A binder for this site has to cover exposed hydrophobic side chains, including methionine and tryptophan, on a largely helical surface studded with glutamates. The chemical problem is to bury the oily parts without stranding the charges beside them.

The target was a post-transcriptional regulator from Bacillales, possibly a single domain of it: MPEHELMQCIEELCNSKAREFRMYGYENVTGEQVWACVSENYRRGWPRLNRLVNDIISLKANRFMNWLMLSVYKDDDDKNEKK

The starting binder was a 117-residue nanobody: DVQLVESGGGVVQPGGSLRLSCVASGYTSSLSIIGWYRQAPGKEREKVAHILRLGFTVYADSAKGRFTISRDESKNTVYLQMNSLRPEDTAAYYCRASSLLTGRDYWGQGTLVTVSS

Predicted complex (target, then binder):
């Protein structure tokens, strides 16, 4: 089944990218986070497969970490003390 | 052909919970990504969450920490557990399923969620 095998490959690429970032010293990076970062640019529609693969492979650690930090700040902005 | 049927919407008080279900039927083996979108009156439709075929999940910032997307493979069903609901969560909620190989998108007809006191 091509769709199932395709999705296996995509998730494994994301896991591999996460391992690469962990080798650079960025603890607790997961393939799920890599996918979240890459897929953020696909709000209007999913790309062709070759672009998707290239976007995962080419993701740089500094871009990923900037994305992650912005996500943390947004969560903190939602957590106001009401006292 | 793929059909999506949402259920589980309703009226709840702020702080309440609802669980939405999206049952997929037809040629579901072609589906890569299933997710939830919502549209409040007068606003653009926005992503709430999606789940990949093999388990990765993504949430919009407004949903993180409160909503959980999950999949029951045996029932071809995707759930959205919504906790700590707020009036701004009031919207029509739509299931969307997509194939990355074909580029096809499928939408359900929607289920209404109203959060009011």
């Amino acid at each position: 089944m091509p769709e199932h095998e395709l999705m296996q490959c995509i998730e494994e690429l994301c896991n591999s990218k996460a391992r690469e970032f962990r080798m650079y010293g960025y603890e607790n990076v997961t393939g799920e986070q890599v996918w979240a970062c890459v897929s953020e640019n696909y709000r209007r529609g999913w790309p062709r497969l070759n672009r998707l693969v290239n976007d995962i492979i080419s993701l740089k650690a500094n871009r990923f970490m900037n994305w992650l930090m912005l996500s943390v700040y947004k969560d903190d902005d939602d957590k106001n003390e009401k006292k | 052909d793929v059909q999506l049927v949402e259920s589980g919407g309703g009226v709840v008080q702020p702080g309440g919970s609802l669980r939405l279900s999206c049952v997929a039927s037809g040629y579901t083996s072609s589906l890569s990504i299933i997710g939830w979108y919502r549209q409040a009156p007068g606003k653009e439709r926005e992503k709430v969450a999606h789940i990949l075929r093999l388990g990765f999940t993504v949430y919009a910032d407004s949903a993180k920490g409160r909503f959980t997307i999950s999949r029951d493979e045996s029932k071809n069903t995707v759930y959205l557990q919504m906790n700590s609901l707020r009036p701004e969560d009031t919207a029509a909620y739509y299931c969307r399923a997509s194939s990355l190989l074909t580029g096809r998108d499928y939408w359900g007809q929607g289920t209404l969620v109203t959060v009011s006191s």

All structures and outcomes here came from structure prediction, and none was measured. Numbering runs sequentially along each chain rather than by an antibody scheme. Each trial mutated the template, meaning the best design so far, and was compared with it.

## Trial 1: L31A and L54D

The predicted effect of L31A with L54D was strongly negative, and the model could not place the binder confidently. In the template, L31 of CDR1 only grazed target E3, while L54 of CDR2 lay against target Q8 and E11. An aspartate so near E11 may have been repelled, although the paired mutations left the cause open.

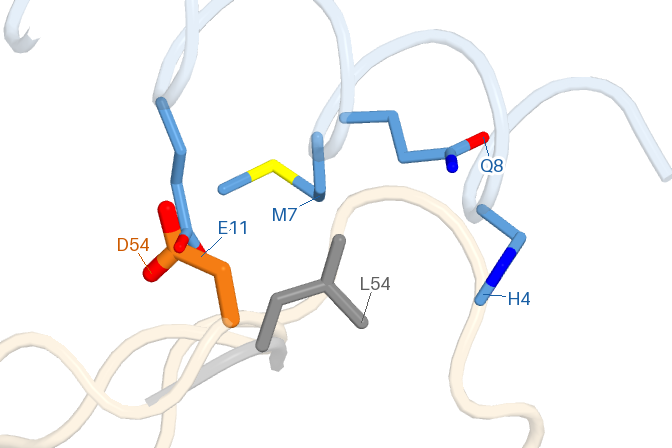
L54D laid onto the template's pose near target H4, M7, Q8 and E11, with the old side chain gray, the new one orange and target residues blue. Only one of the repeated predictions is pictured each time, with dashes for its possible hydrogen bonds; the description keeps to bonds found in a majority of the models.

## Trial 2: L54A

L54A outperformed the template in silico and was carried forward. Alanine gave up the leucine's packing against target Q8 and E11 but kept the backbone hydrogen bond to E11. A bulky hydrophobic group apparently added little beside these polar residues.

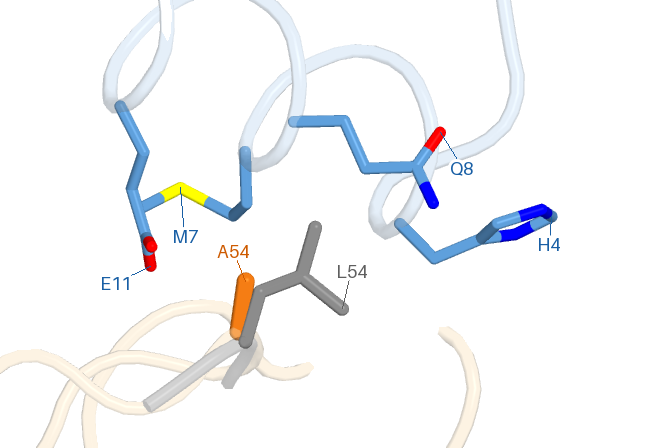
L54A with target H4, M7, Q8 and E11.

## Trial 3: R96T

R96T left predicted binding essentially unchanged and was not kept. The CDR3 arginine had skimmed target R44, G45 and W46, and threonine made no steady contact. Elsewhere, gains such as a salt bridge from binder E44 to target R44 may have offset lost hydrogen bonds to the target's W35 and W46.

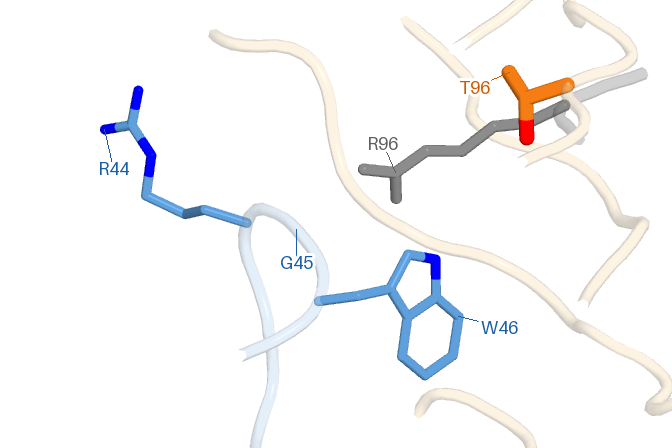
R96T with target R44, G45 and W46.

## Trial 4: F56L and L101S

Together, F56L and L101S were computed to be highly unfavorable, with no reliable pose. F56 in CDR2 had nestled among target E11, C14, G31, E32 and W35, and L101 in CDR3 had rested on target E3 and L6. Both replacements removed hydrophobic surface, so either could have been responsible.

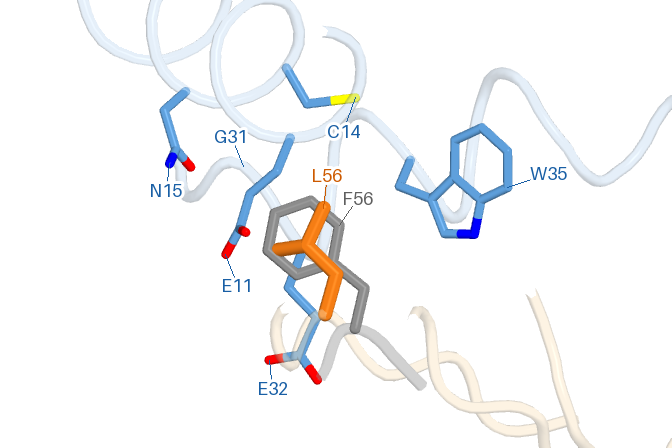
F56L with target E11, C14, N15, G31, E32 and W35.

## Trial 5: R53Y

R53Y made no appreciable difference in silico, and the template stood. Tyrosine leaned on target H4 and M7 just as the CDR2 arginine had, suggesting that this contact did not depend on a positive charge.

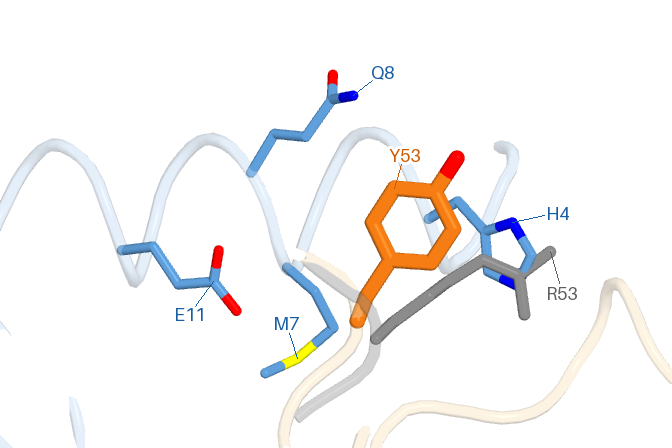
R53Y with target H4, M7, Q8 and E11.

## Trial 6: R53I and S98D

Predicted binding was much stronger with R53I and S98D, and both entered the template. Isoleucine kept the contacts with target H4 and M7 and added E3. In CDR3, aspartate retained the serine's hydrogen bond to target W46 and also pressed against that residue. Binder A54 gained contact with M7 while losing its backbone bond to E11. Closer packing at either mutated position could have helped, but neither mutation was made alone.

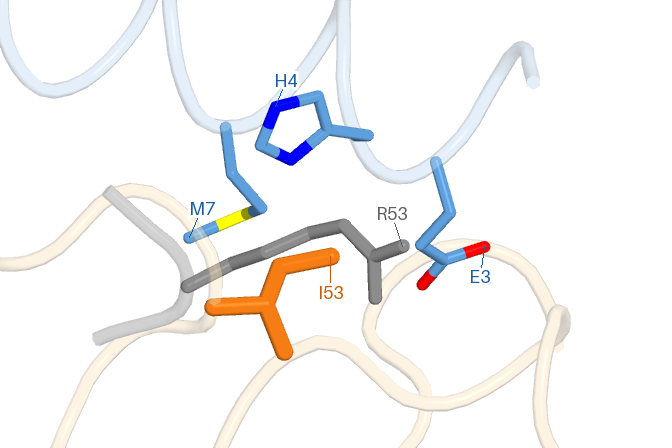
R53I with target E3, H4 and M7.

## Trial 7: F56L and L100T

The variant carrying F56L and L100T underperformed badly in silico and had no dependable pose. Besides losing the ring beside target W35, it put a small polar residue in CDR3 where L100 had bridged target M7 and W46. Two hydrophobic contacts were plausibly weakened at once.

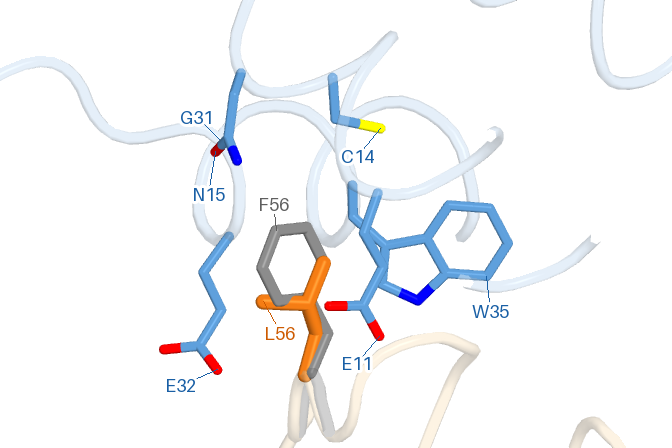
F56L laid onto the template's pose among target E11, C14, N15, G31, E32 and W35.

## Trial 8: F56Q and V58F

With F56Q and V58F, the design was expected to be a far weaker binder, and its placement was uncertain. Glutamine offered a flexible polar chain where phenylalanine had met target W35 and its neighbors. Meanwhile, V58 in CDR2 had sat against target A36, where a phenyl ring may have been too large.

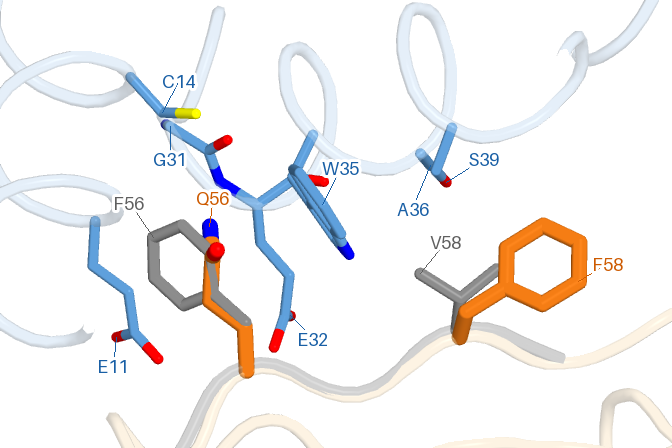
F56Q and V58F laid onto the template's pose near target E11, E32, W35, A36 and S39.

## Trial 9: H50Y and G55K

H50Y with G55K, both in CDR2, had a sharply negative predicted effect. Tyrosine touched target W35, S39 and W46, exchanging the histidine's hydrogen bond to W35 for one to S39. Lysine lost the glycine's backbone bond to target E11 and only brushed E11 and E32, despite their opposite charge. Binder I53 and A54 also lost contacts, suggesting that the added bulk unseated the loop.

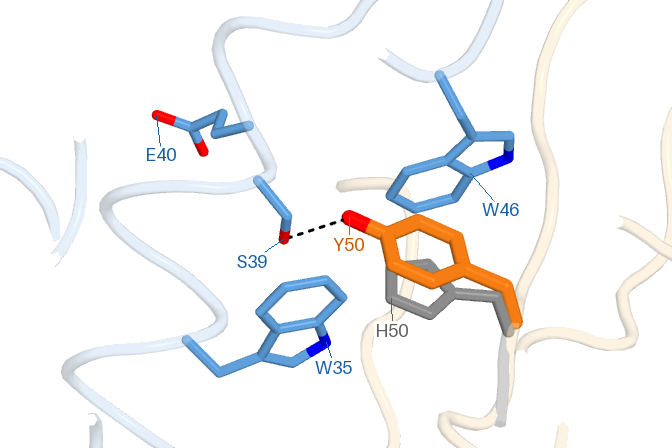
H50Y with target W35, S39, E40 and W46.

## Trial 10: I33F and F56W

Predicted binding was weaker with I33F and F56W. In CDR1, phenylalanine extended the isoleucine's contact with target W46 to M7 and W35. Tryptophan kept the neighbors of F56 and reached target N15 too. However, the backbone bonds from binder positions 55 and 56 to target E11 disappeared, and A54 gained one while leaving target M7 and Q8. The larger rings may have displaced CDR2.

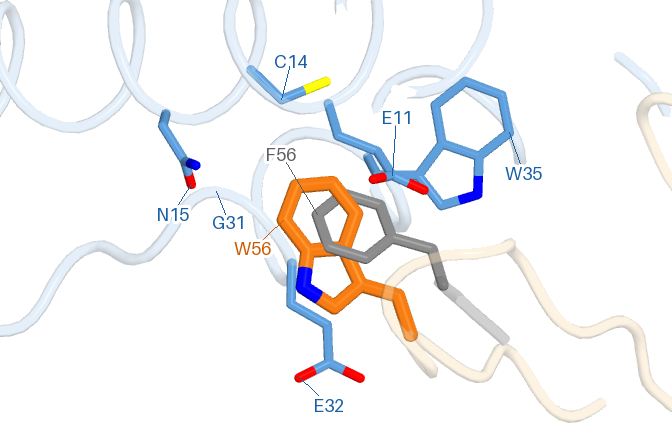
F56W with target E11, C14, N15, G31, E32 and W35.

## Trial 11: L52I and I53Q

The pair L52I and I53Q was computed to be unfavorable. At binder position 52, in CDR2, isoleucine held on to target M7 and W35 but no longer reached E11. Glutamine at 53 kept target H4 and M7 but lost E3. Binder A54 and G55 shed contacts as well, so altered branching, added polarity or both may have loosened the loop.

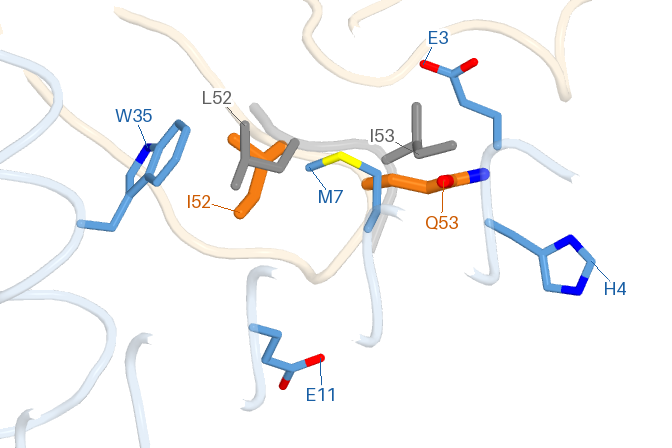
I53Q and L52I with target E3, H4, M7, E11 and W35.

## Trial 12: F56N and L100V

F56N combined with L100V fell far below the template in silico, yielding no trustworthy pose. Asparagine could not supply a broad nonpolar face beside target W35, and valine may have been too short to span target M7 and W46. Their separate costs remained unknown.

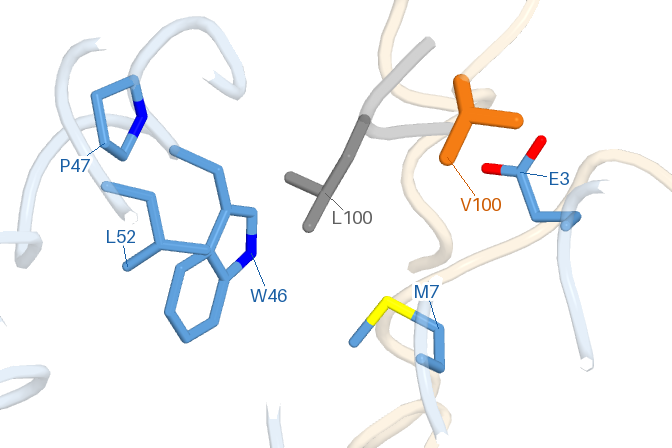
L100V laid onto the template's pose near target E3, M7, W46, P47 and L52.

## Trial 13: D98T

The predicted effect of D98T was neutral, so aspartate stayed. Threonine lay against target W46 without hydrogen bonding to it. This suggested that neither the charge nor the bond was essential at position 98.

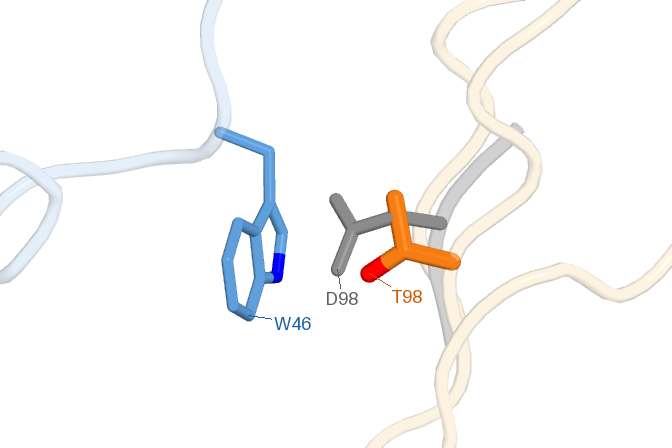
D98T with target W46.

## Trial 14: L31I and S32G

L31I and S32G together were computed to be favorable, and this variant became the template. Position 31 still only grazed target E3. Glycine surrendered the serine's hydrogen bond to E3 and most of its packing with E3 and M7, while binder I33 gained contact with target M7. CDR1 may have settled differently, but the contacts did not clearly explain the gain.

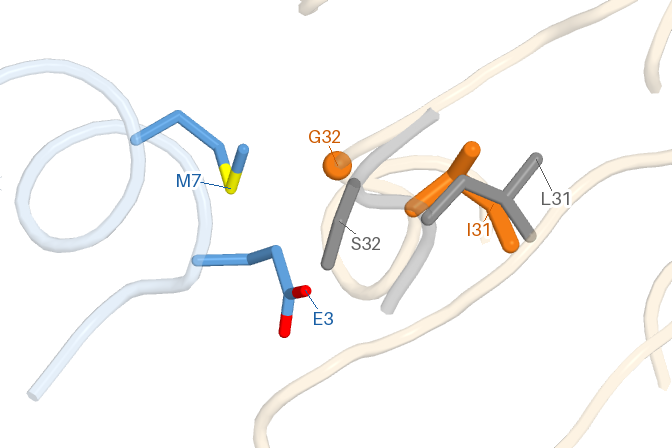
S32G and L31I with target E3 and M7.

## Trial 15: F56H

F56H alone made predicted binding far weaker, and no convincing pose emerged. The phenylalanine had fitted against target E11, G31, E32 and W35. Histidine is aromatic too, but smaller and more polar, so this spot probably needed a large hydrophobic face. Consistent with that, every earlier variant with a smaller residue here had also lost its pose.

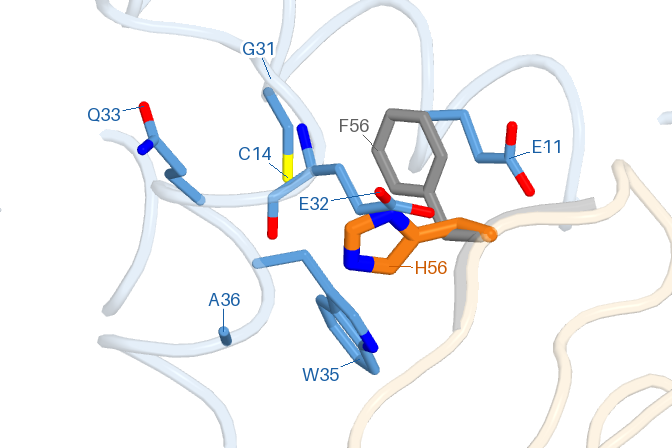
F56H laid onto the template's pose among target E11, C14, G31, E32, W35 and A36.

## Trial 16: L52N

L52N was expected to give a much weaker binder, one the model could not confidently position. The binder's leucine had lain between target M7, E11 and W35. Asparagine is similarly shaped, but burying its amide against methionine and tryptophan would probably cost hydrogen bonds to water without replacing them.

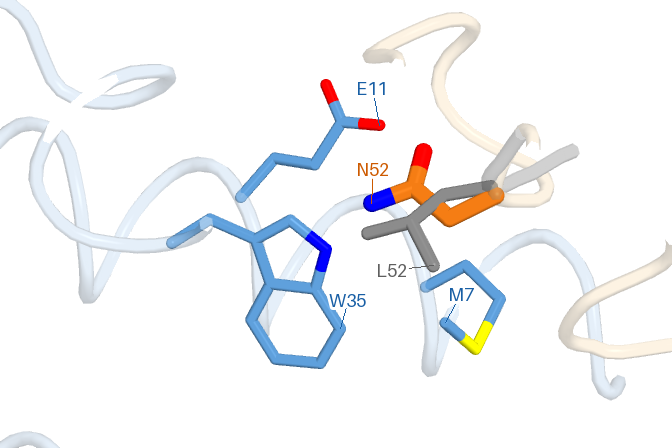
L52N laid onto the template's pose near target M7, E11 and W35.

## Trial 17: S30N

S30N performed on a par with the template in silico and was not adopted. Both side chains made only glancing contact with target E3, as expected for a CDR1 position at the rim of the interface.

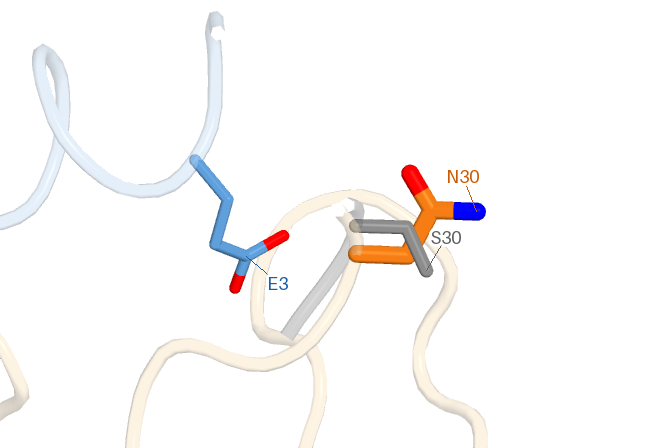
S30N with target E3.

## Trial 18: V58A

V58A had a positive predicted effect and was carried forward. Alanine still touched target A36. Binder H50 gained packing with target W35, and framework K47 formed a hydrogen bond to the backbone of target Y42. The smaller side chain may have allowed a closer approach, although binder I33 lost target M7 and binder D61 came near the like-charged target E40.

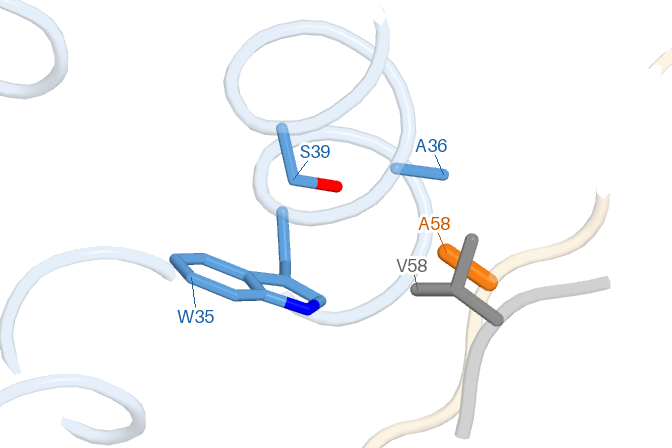
V58A with target W35, A36 and S39.

## Trial 19: I31V

Predicted binding held steady with I31V, leaving the template unchanged. Valine, like isoleucine, scarcely reached target E3. A backbone hydrogen bond to E3 appeared at binder G32 as one vanished at L100, perhaps an even exchange.

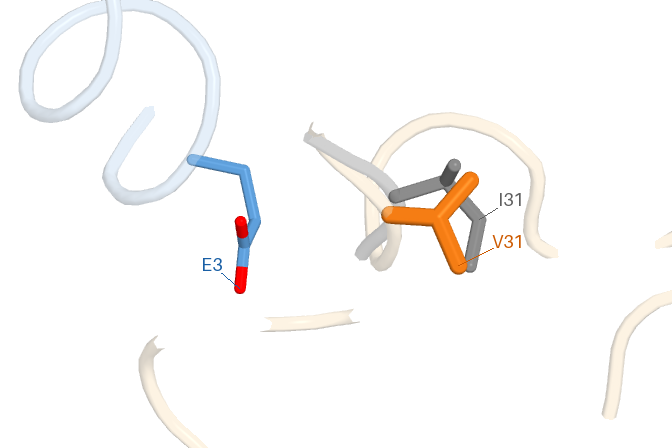
I31V with target E3.

## The final design

The best design was that of trial 18, carrying L31I, S32G, R53I, L54A, V58A and S98D. It had a confidently modelled interface and far outperformed the starting nanobody in silico.

Its sequence was: DVQLVESGGGVVQPGGSLRLSCVASGYTSSIGIIGWYRQAPGKEREKVAHILIAGFTAYADSAKGRFTISRDESKNTVYLQMNSLRPEDTAAYYCRADSLLTGRDYWGQGTLVTVSS

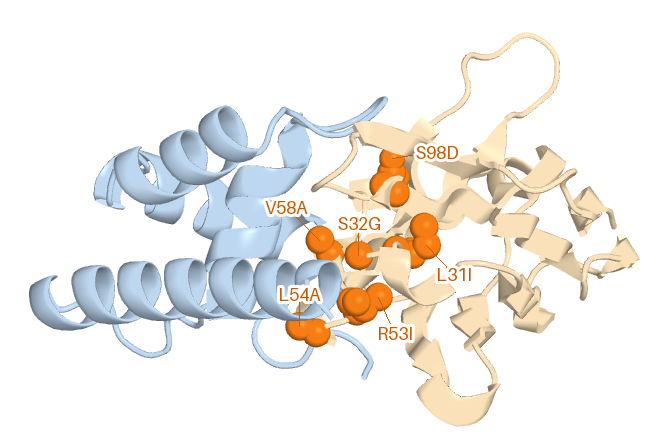
The final complex, with the target pale blue, the binder pale orange and side chains that differ from the start shown as orange spheres.

## What this target wants

The predictions favored hydrophobic cover for the target's M7, W35 and W46. The clearest preferences were in CDR2, for phenylalanine at binder position 56 and leucine at 52, both against W35. Binder I53 covered target H4 and M7, L100 bridged M7 and W46, and L101 met P2, E3 and L6, though none of these was tested alone. Position 98 accepted aspartate or threonine against W46, and modest substitutions at 30 and 31 mattered little.

Small residues were favored around that core, with alanine at 54 and 58 and, less certainly, glycine at 32 and 55. Target E3, E11 and E32 were met by hydrogen bonds from the binder's backbone and from S99 and T57, rather than by salt bridges.

Above all, the predictions argued against smaller or polar residues at 56 and a polar residue at 52. On the weaker evidence of paired mutations, they also disfavored an acid at 54, shorter side chains at 100 and 101, and extra bulk at 33, 50, 55, 56 or 58.